The target is an AroM family protein from Sutterella wadsworthensis.

Target sequence: MKKFATLTIGQAPRPDLAPVFNAIAPAGTEVVHAGCLDGLTKAEVDKQFAPVESEGLLTSRMLDGTAVVLGKSAVRKALQEKIHQLEKAGCSPIVLLCTGEFEGLTTEKVRLIEPDRLLPPVFAALLNPLQVGVMVPLIEQAQSELNKWRGSCKDGRLIES

Starting nanobody, numbered sequentially along the chain: QVQLVESGGGLVQAGDSLTLSCAASGRTFSIIAIGWFRQHPGKEREFVASILWDGDKTYYADSVKGRFTISRDDVKNMVYLQMNSLKPEDTAVYYCAALVEPDELNSASSYDYWGQGTQVTVSS

A model of the two together, with the target as the first chain:
């Protein structure tokens, strides 16, 4: 079975986005929703993701609604570690639910997709080339939800709904 | 929508203390954090301090750490900025702002709702 992953800086699954990605996944594909804060308590998050020096301070909501503040350097490290883990688990592609704030993220063998940097037809074609026309409205919805998180990423792009 | 109203600005002498207040109203349940920013003449707004809406976690710019204290009264939906040991370089327009979607806590561009600003002037 093929595996398609989403990756958030917070805890997965993202309730606003997971249904969209579950719906657009090709037949026979398992959708894996992963997050940098999965399985962590607030106390563990506060300790492991404590900001250092005068870096950017990211916010996230845990699944229980608790707001946390994360140092940007710790988040970048955690994202890279999660990408590696998902690659080793056989996930391809990996869709980042974070906008371009974290330049320099890499994979060895899998396609890393940043949805907010793609036109909807291109994004749809990368996920399921046989159903591009049906997927485009759902991709536009997902990109609109991601744009609400702009400003934590380097571009801060504003896309009107 | 969230509405924010600042108060408490004024003219003080170097070394004095001043407390700014921010009253939040409207859809306050959507607030993640309240931040104070300040704008010196001819400069961009800079981060001063922030407090999470659901809890007491606070964050400060290095330039004010140890002198300024941010606090919250959750019954009154008020946020306060206690400014001690004021210096002439603290002279600025101070703005209260609300972060309502996850974003960078210490970046002015992350905040969607802003008060009108209150002038603080510190004479030497």
């Amino acid at each position: 079975m093929k595996k398609f992953a989403t990756l958030t800086i917070g805890q997965a699954p993202r309730p606003d986005l997971a249904p969209v990605f579950n719906a657009i996944a090709p037949a026979g594909t398992e959708v894996v929703h992963a997050g940098c804060l999965d399985g962590l308590t607030k106390a563990e998050v506060d300790k492991q993701f404590a900001p250092v020096e005068s870096e950017g301070l990211l916010t996230s909501r845990m699944l229980d609604g608790t707001a946390v503040v994360l140092g940007k350097s710790a988040v970048r490290k955690a994202l890279q570690e999660k990408i590696h883990q998902l690659e080793k688990a056989g996930c391809s592609p990996i869709v980042l639910l974070c906008t371009g704030e974290f330049e320099g993220l890499t994979t060895e063998k899998v396609r890393l997709i940043e949805p907010d940097r793609l036109l909807p037809p291109v994004f749809a074609a990368l996920l399921n080339p046989l159903q591009v026309g049906v997927m485009v409205p759902l991709i536009e919805q997902a990109q609109s939800e991601l744009n609400k998180w702009r400003g934590s990423c380097k571009d801060g792009r504003l896309i009107e709904s | 929508q969230v509405q924010l109203v600042e108060s408490g600005g004024g003219l003080v002498q170097a070394g004095d203390s001043l407390t700014l207040s921010c009253a939040a109203s409207g859809r306050t349940f959507s607030i993640i954090a309240i931040g104070w920013f300040r704008q010196h003449p001819g400069k961009e707004r800079e981060f001063v301090a922030s407090i999470l809406w659901d809890g007491d976690k606070t964050y400060y710019a290095d330039s004010v750490k140890g002198r300024f204290t941010i606090s919250r009264d959750d019954v009154k939906n008020m946020v306060y900025l206690q400014m001690n040991s004021l210096k002439p370089e603290d002279t600025a327009v101070y703005y209260c702002a609300a972060l309502v979607e996850p974003d960078e806590l210490n970046s002015a561009s992350s905040y969607d709702y802003w008060g009108q600003g209150t002038q603080v002037t510190v004479s030497s």

All structures and outcomes here come from structure prediction, and no binding has been measured.

## Design 1: Tyr59 and Leu105

What happens when the binder takes p.Tyr59Asp in CDR2 and p.Leu105Ser in CDR3?

Result: The design scores far below the starting nanobody, which remains the running best. Tyr59 and Leu105 both pack against the target's Leu57 and Val69, and the variant cannot be placed confidently. Small polar groups probably cover this hydrophobic patch poorly, though the two effects cannot be separated.

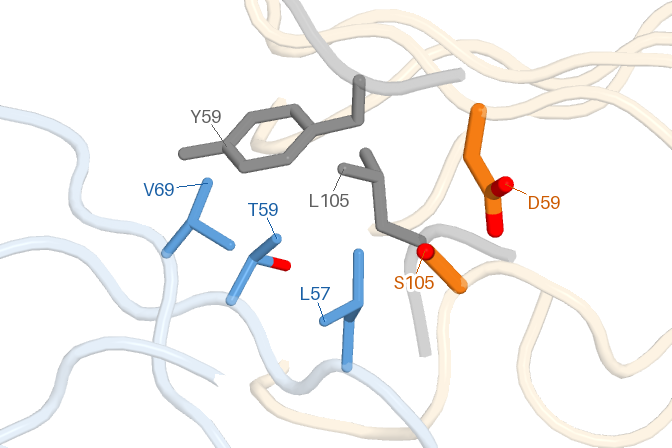
Substitutions p.Tyr59Asp and p.Leu105Ser near target Leu57, Thr59 and Val69, with old side chains gray, new ones orange and target residues blue. Only one of the repeated predictions is pictured each time, with dashes for its possible hydrogen bonds; some don't hold up in repeat predictions, and the text doesn't count them.

## Design 2: Leu52

How does p.Leu52Asp in CDR2 fare?

Result: The modelled interface deteriorates. Leu52 rests on the target's Val69, whereas aspartate yields no reliable pose, perhaps because its short side chain brings charge too near that nonpolar residue.

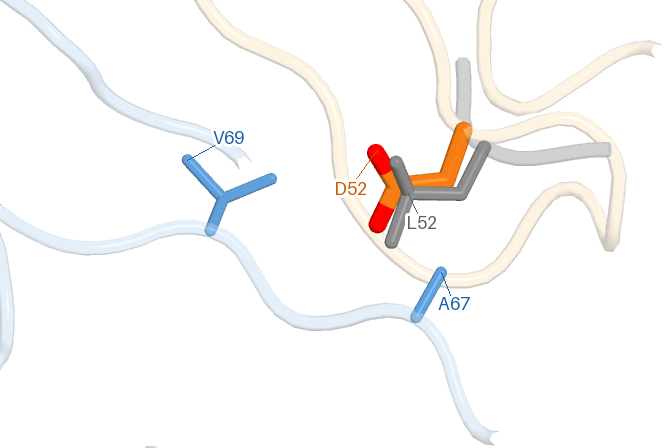
Substitution p.Leu52Asp beside target Ala67 and Val69.

## Design 3: Leu99

What does p.Leu99Asn in CDR3 do?

Result: It scores below the running best. Leu99 lies against Thr59 on a target strand, and with asparagine the placement becomes uncertain. An amide of similar size may be too polar for this contact.

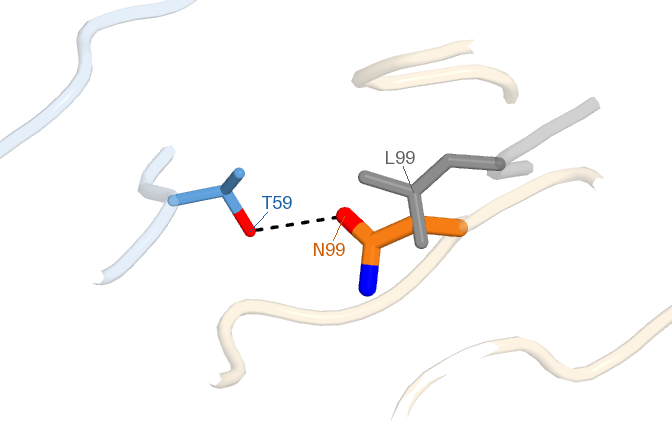
Substitution p.Leu99Asn beside target Thr59.

## Design 4: Leu52

What follows from p.Leu52Gly?

Result: The modelled interface deteriorates, and no dependable pose emerges. Glycine has no side chain to reach the target's Val69, suggesting that this space needs filling.

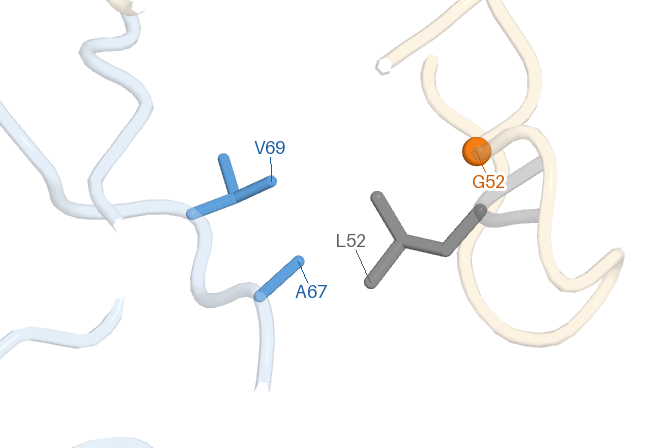
Substitution p.Leu52Gly near target Ala67 and Val69.

## Design 5: Leu105

How does p.Leu105Lys compare with the running best?

Result: It scores far below, with no trustworthy pose. Leu105 contacts the target's Leu57, Thr59 and Val69 while pairing backbone to backbone with Leu57. Lysine could keep that hydrogen bond in principle, so charge on a largely nonpolar surface is the likelier problem.

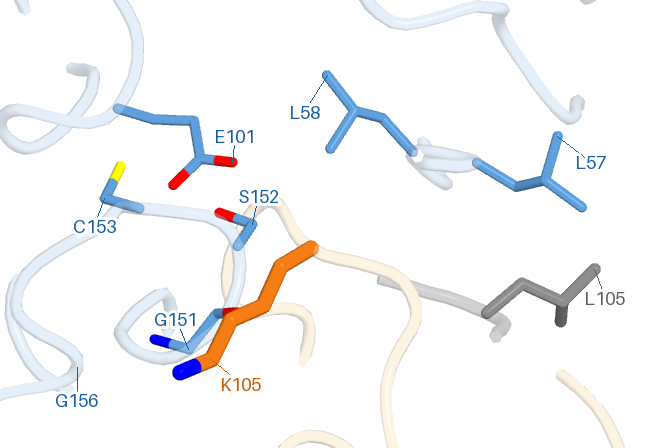
Substitution p.Leu105Lys, laid onto the earlier pose, near target Leu57, Leu58 and Glu101.

## Design 6: Asn106

What is the effect of p.Asn106Val in CDR3?

Result: The design scores below the running best and has no settled placement. Asn106 hydrogen-bonds to the backbone of the target's Glu55 and Leu57, which a valine side chain cannot do.

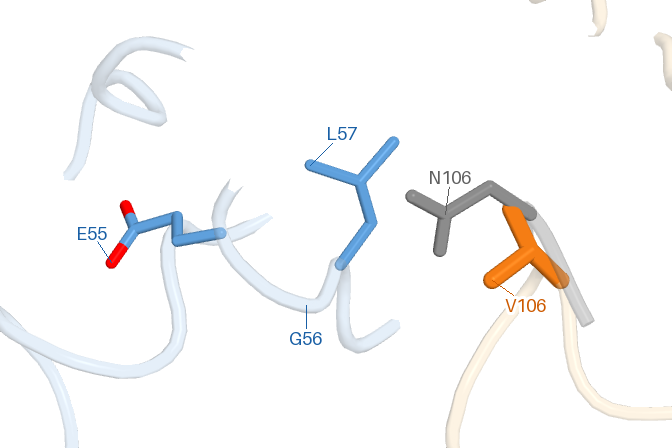
Substitution p.Asn106Val beside target Glu55, Gly56 and Leu57.

## Design 7: Tyr59 and Leu99

How do p.Tyr59Phe and p.Leu99Val fare together?

Result: The modelled interface deteriorates. Phe59 keeps tyrosine's packing on the target's Leu57 and Val69, but the shorter Val99 only grazes target Thr59. New contacts, including a salt bridge from binder Lys57 to target Asp46, do not compensate. Reduced packing at 99 is a plausible cause, though neither substitution is tested alone.

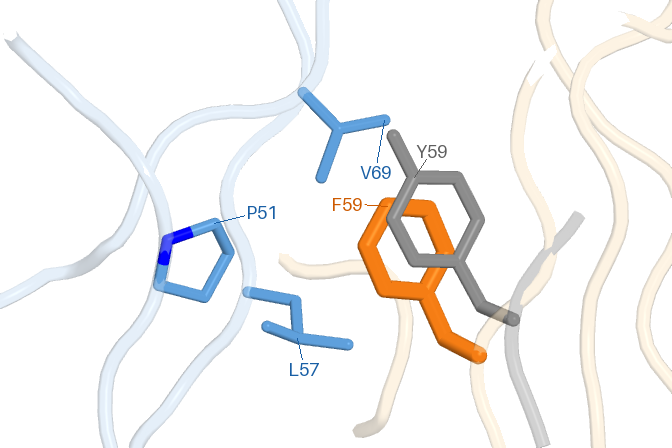
Substitution p.Tyr59Phe near target Pro51, Leu57 and Val69.

## Design 8: Leu52 and Asp103

What happens when p.Leu52Asp is paired with p.Asp103Tyr in CDR3?

Result: The pair scores below the running best. Without a reliable pose, neither Leu52's packing on target Val69 nor Asp103's backbone hydrogen bonds with target Thr59 can be followed. Since p.Leu52Asp also scores below on its own, little is learned about tyrosine at 103.

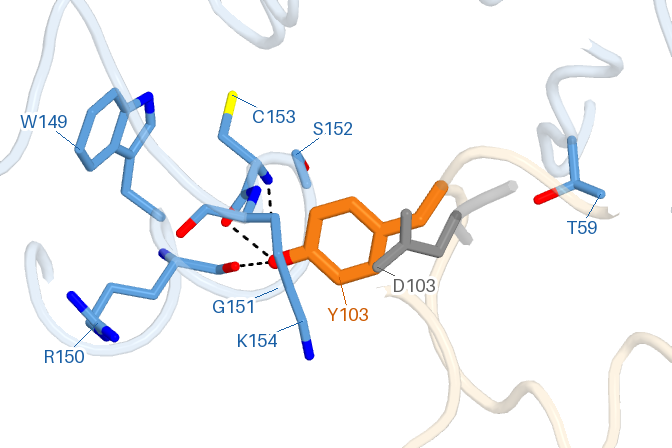
Substitution p.Asp103Tyr near target Thr59 and the stretch from Trp149 to Lys154.

## Design 9: Leu52

Where does p.Leu52Tyr leave the design?

Result: It scores far below the running best and cannot be positioned confidently. A rigid aromatic ring may be too bulky for the space leucine occupies against the target's Val69.

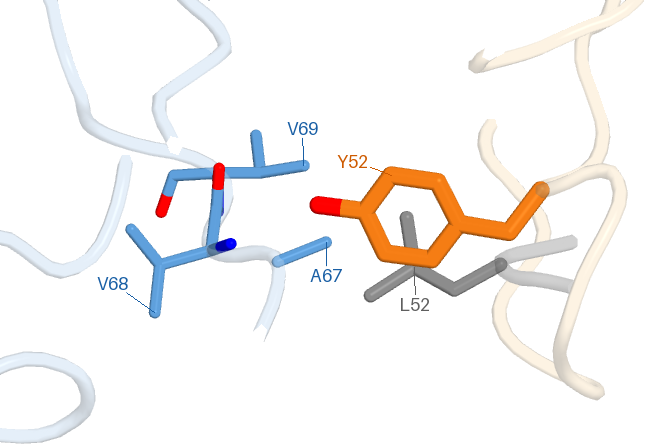
Substitution p.Leu52Tyr beside target Ala67, Val68 and Val69.

## Design 10: Ser110

What does p.Ser110Gly in CDR3 do?

Result: The modelled interface improves, making this the running best. Neither serine nor glycine touches the target consistently, so direct contacts do not explain it. The pose shifts, and glycine's backbone freedom may let the loop settle differently.

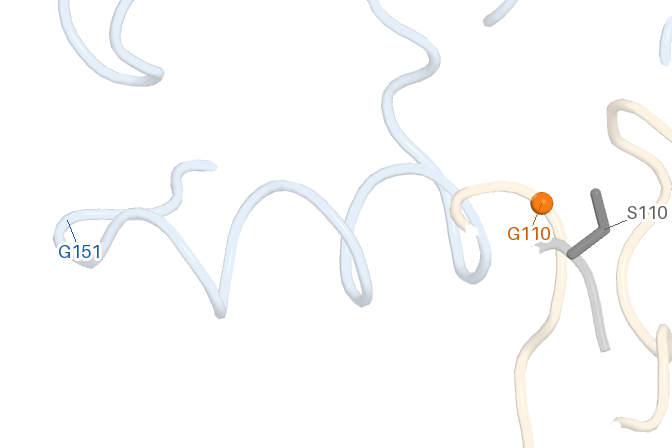
Substitution p.Ser110Gly near target Gly151.

## Design 11: Glu104

With Gly110 in place, how does p.Glu104Tyr in CDR3 fare?

Result: It scores above the running best and is carried forward. Glu104 packs on the target's Leu58 and forms a salt bridge with its Lys72. In a shifted pose, Tyr104 hydrogen-bonds to Lys72 and packs against target Gly56, Leu58, Lys72 and Glu101. The ring probably helps by covering more surface, and it removes a negative charge from the vicinity of the target's Glu101.

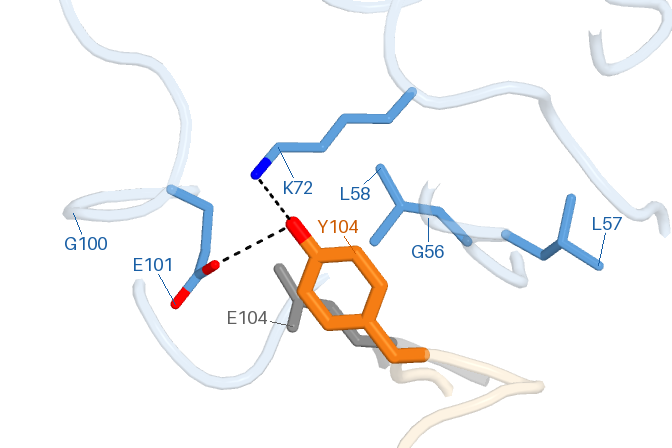
Substitution p.Glu104Tyr among target Gly56, Leu58, Lys72 and Glu101.

## Design 12: Ser109

What follows from p.Ser109Asp in CDR3?

Result: The design scores about level with the running best and is not kept. Ser109 only brushes the target's Lys154, and aspartate finds no lasting partner, so little seems to be at stake.

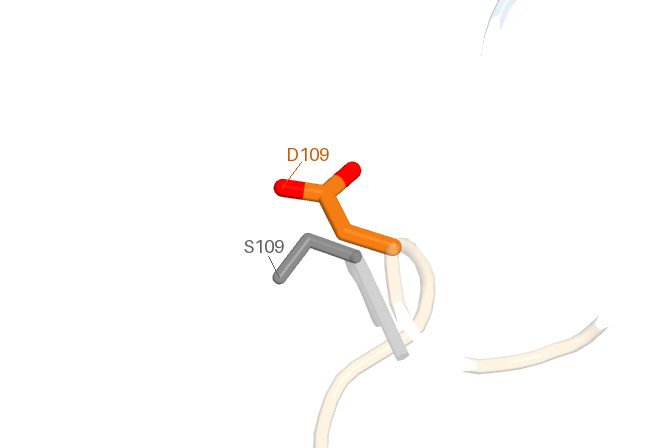
Substitution p.Ser109Asp, with no target residue close enough to draw.

## Design 13: Tyr59

What is the effect of p.Tyr59Lys?

Result: The modelled interface deteriorates sharply. Lysine still touches the target's Leu57 but loses Val69, suggesting that it cannot replace a broad ring. The pose shifts, and despite new contacts elsewhere, binder Asp62 loses its hydrogen bond to target Ser54 and binder Asp103 loses one to target Thr59.

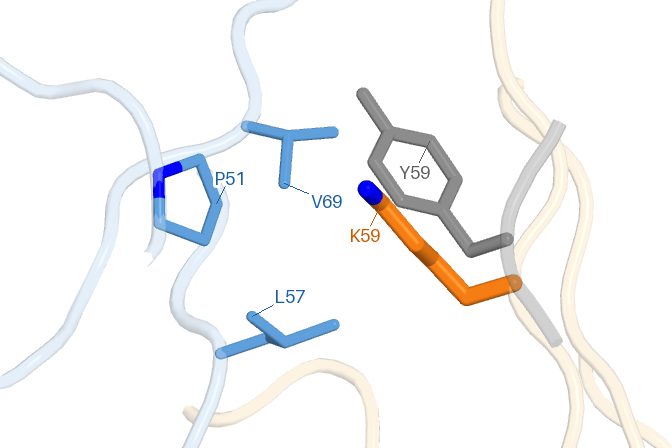
Substitution p.Tyr59Lys near target Pro51, Leu57 and Val69.

## Design 14: Ile32

How does p.Ile32Thr in CDR1 compare?

Result: It scores far below the running best. Ile32 packs on the target's Thr59 and Arg61, while the smaller, more polar threonine keeps only Thr59. The binder moves, gaining some contacts but losing hydrogen bonds from its Ser30, Asp62 and Asp103. Isoleucine's nonpolar bulk may help hold the pose.

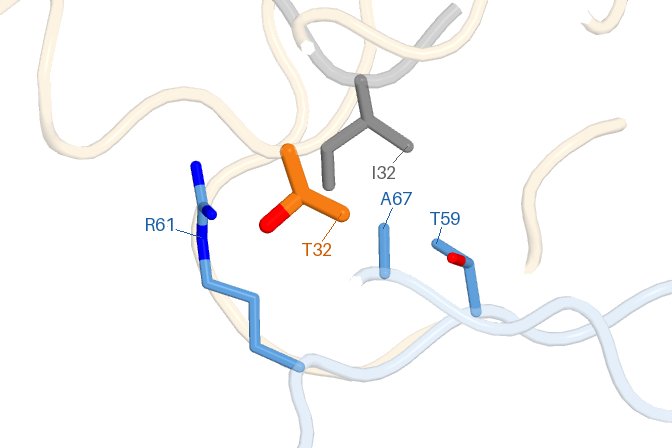
Substitution p.Ile32Thr near target Thr59, Arg61 and Ala67.

## Design 15: Pro102

What happens with p.Pro102His in CDR3?

Result: The modelled interface deteriorates. Proline rests on the target's Ser60. Histidine adds packing on target Thr59 and Arg61 and a hydrogen bond to Thr59, but binder Ser30 and Ile32 lose their hold on Arg61. The local gain may come at CDR1's expense, and losing proline's rigidity could also matter.

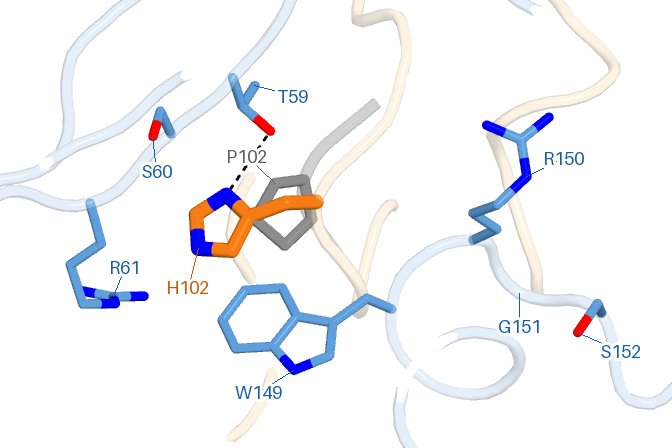
Substitution p.Pro102His near target Thr59, Ser60 and Arg61.

## Design 16: Asn106

How does p.Asn106Leu fare?

Result: The design scores far below the running best. Leucine retains packing on the target's Leu57 but loses Gly56 and the hydrogen bonds to the Glu55 and Leu57 backbone. The pose shifts, rearranging contacts elsewhere. Together with the valine variant, this suggests that the polar amide matters here.

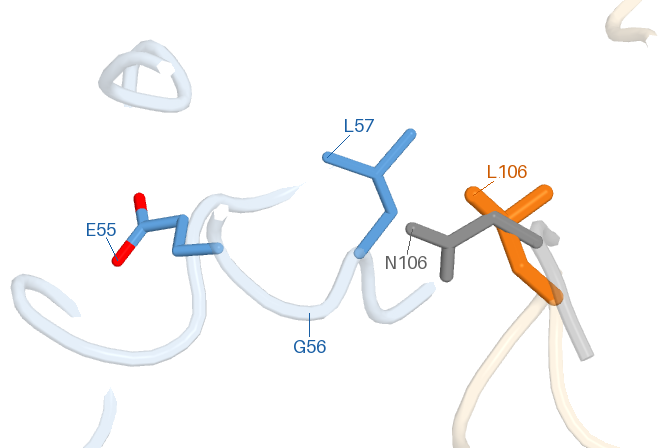
Substitution p.Asn106Leu beside target Glu55, Gly56 and Leu57.

## Design 17: Ser109 and Tyr111

What do p.Ser109Asn and p.Tyr111Asp, both in CDR3, do together?

Result: The modelled interface deteriorates greatly, leaving no reliable pose. Ser109 scarcely meets the target and Tyr111 has no stable contact with it, so lost contacts offer no explanation. Tyr111 may support the loop's shape, but its role is not isolated.

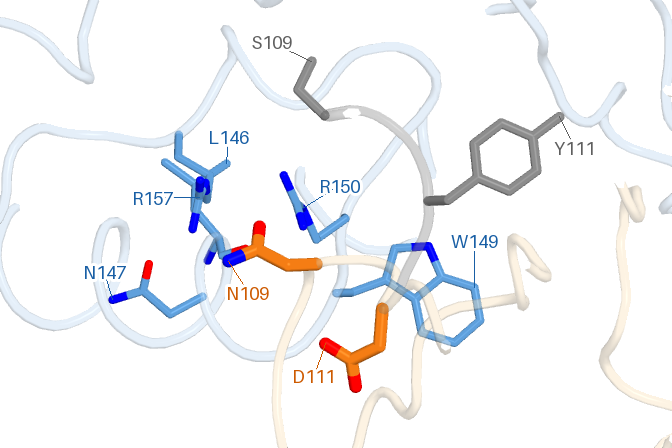
Substitutions p.Ser109Asn and p.Tyr111Asp, laid onto the earlier pose, near target Trp149, Arg150 and Arg157.

## Design 18: Leu52 and Asp103

How does the combination of p.Leu52Glu and p.Asp103Asn fare?

Result: It scores above the running best, and both substitutions are kept. Glu52 preserves the packing on target Val69 and adds a salt bridge to target Lys42, despite lying near the like-charged Asp46. Longer than aspartate and slimmer than tyrosine, glutamate may cover the valine while carrying its charge beyond it. Asn103 keeps the backbone hydrogen bonds with target Thr59 but gives up a salt bridge to target Lys154. Neither substitution can be credited alone.

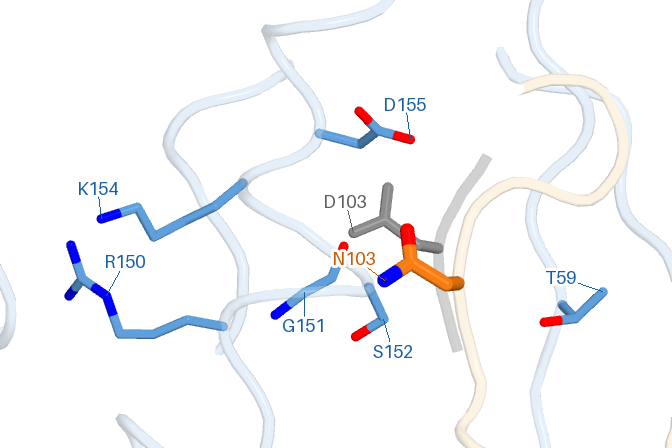
Substitution p.Asp103Asn near target Thr59, Lys154 and Asp155.

## The overall best

Design 18 is the overall best, carrying p.Leu52Glu, p.Asp103Asn, p.Glu104Tyr and p.Ser110Gly. It scores far above the starting nanobody, and its interface is predicted with confidence.

Final sequence: QVQLVESGGGLVQAGDSLTLSCAASGRTFSIIAIGWFRQHPGKEREFVASIEWDGDKTYYADSVKGRFTISRDDVKNMVYLQMNSLKPEDTAVYYCAALVEPNYLNSASGYDYWGQGTQVTVSS

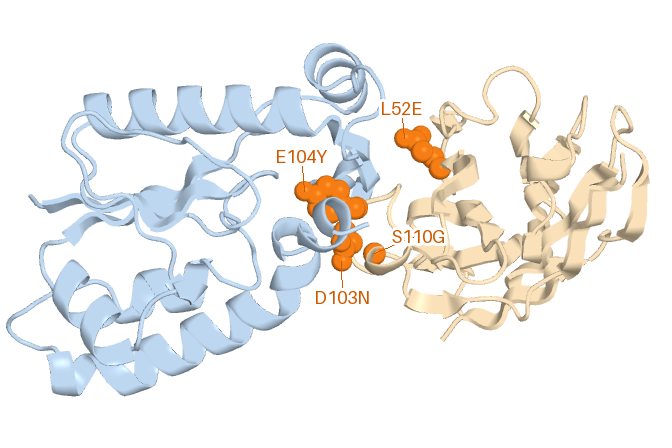
The final complex, with the target pale blue, the binder pale orange and side chains that differ from the start as orange spheres.

## What this target wants from a binder

The predictions favor a CDR3 that pairs its backbone, at binder positions 103 and 105, with the target strand from Leu57 to Thr59. Around it they favor hydrophobic cover: binder Leu105 and an aromatic residue at 59 over target Leu57 and Val69, binder Leu99 on target Thr59, and binder Ile32 against target Thr59 and Arg61.

They also favor asparagine at 106 to hydrogen-bond with the target backbone, tyrosine at 104 against target Leu58 and Lys72, and glycine at 110. Position 52 appears to need a medium-length side chain that reaches target Val69, either leucine or, alongside Asn103, glutamate.

The predictions disfavor lysine at 59 or 105, small polar residues at 32 or 99, valine or leucine at 106, histidine at 102, and glycine, aspartate or tyrosine at 52. Changing 109 and 111 together is also disfavored, even though both have little contact with the target.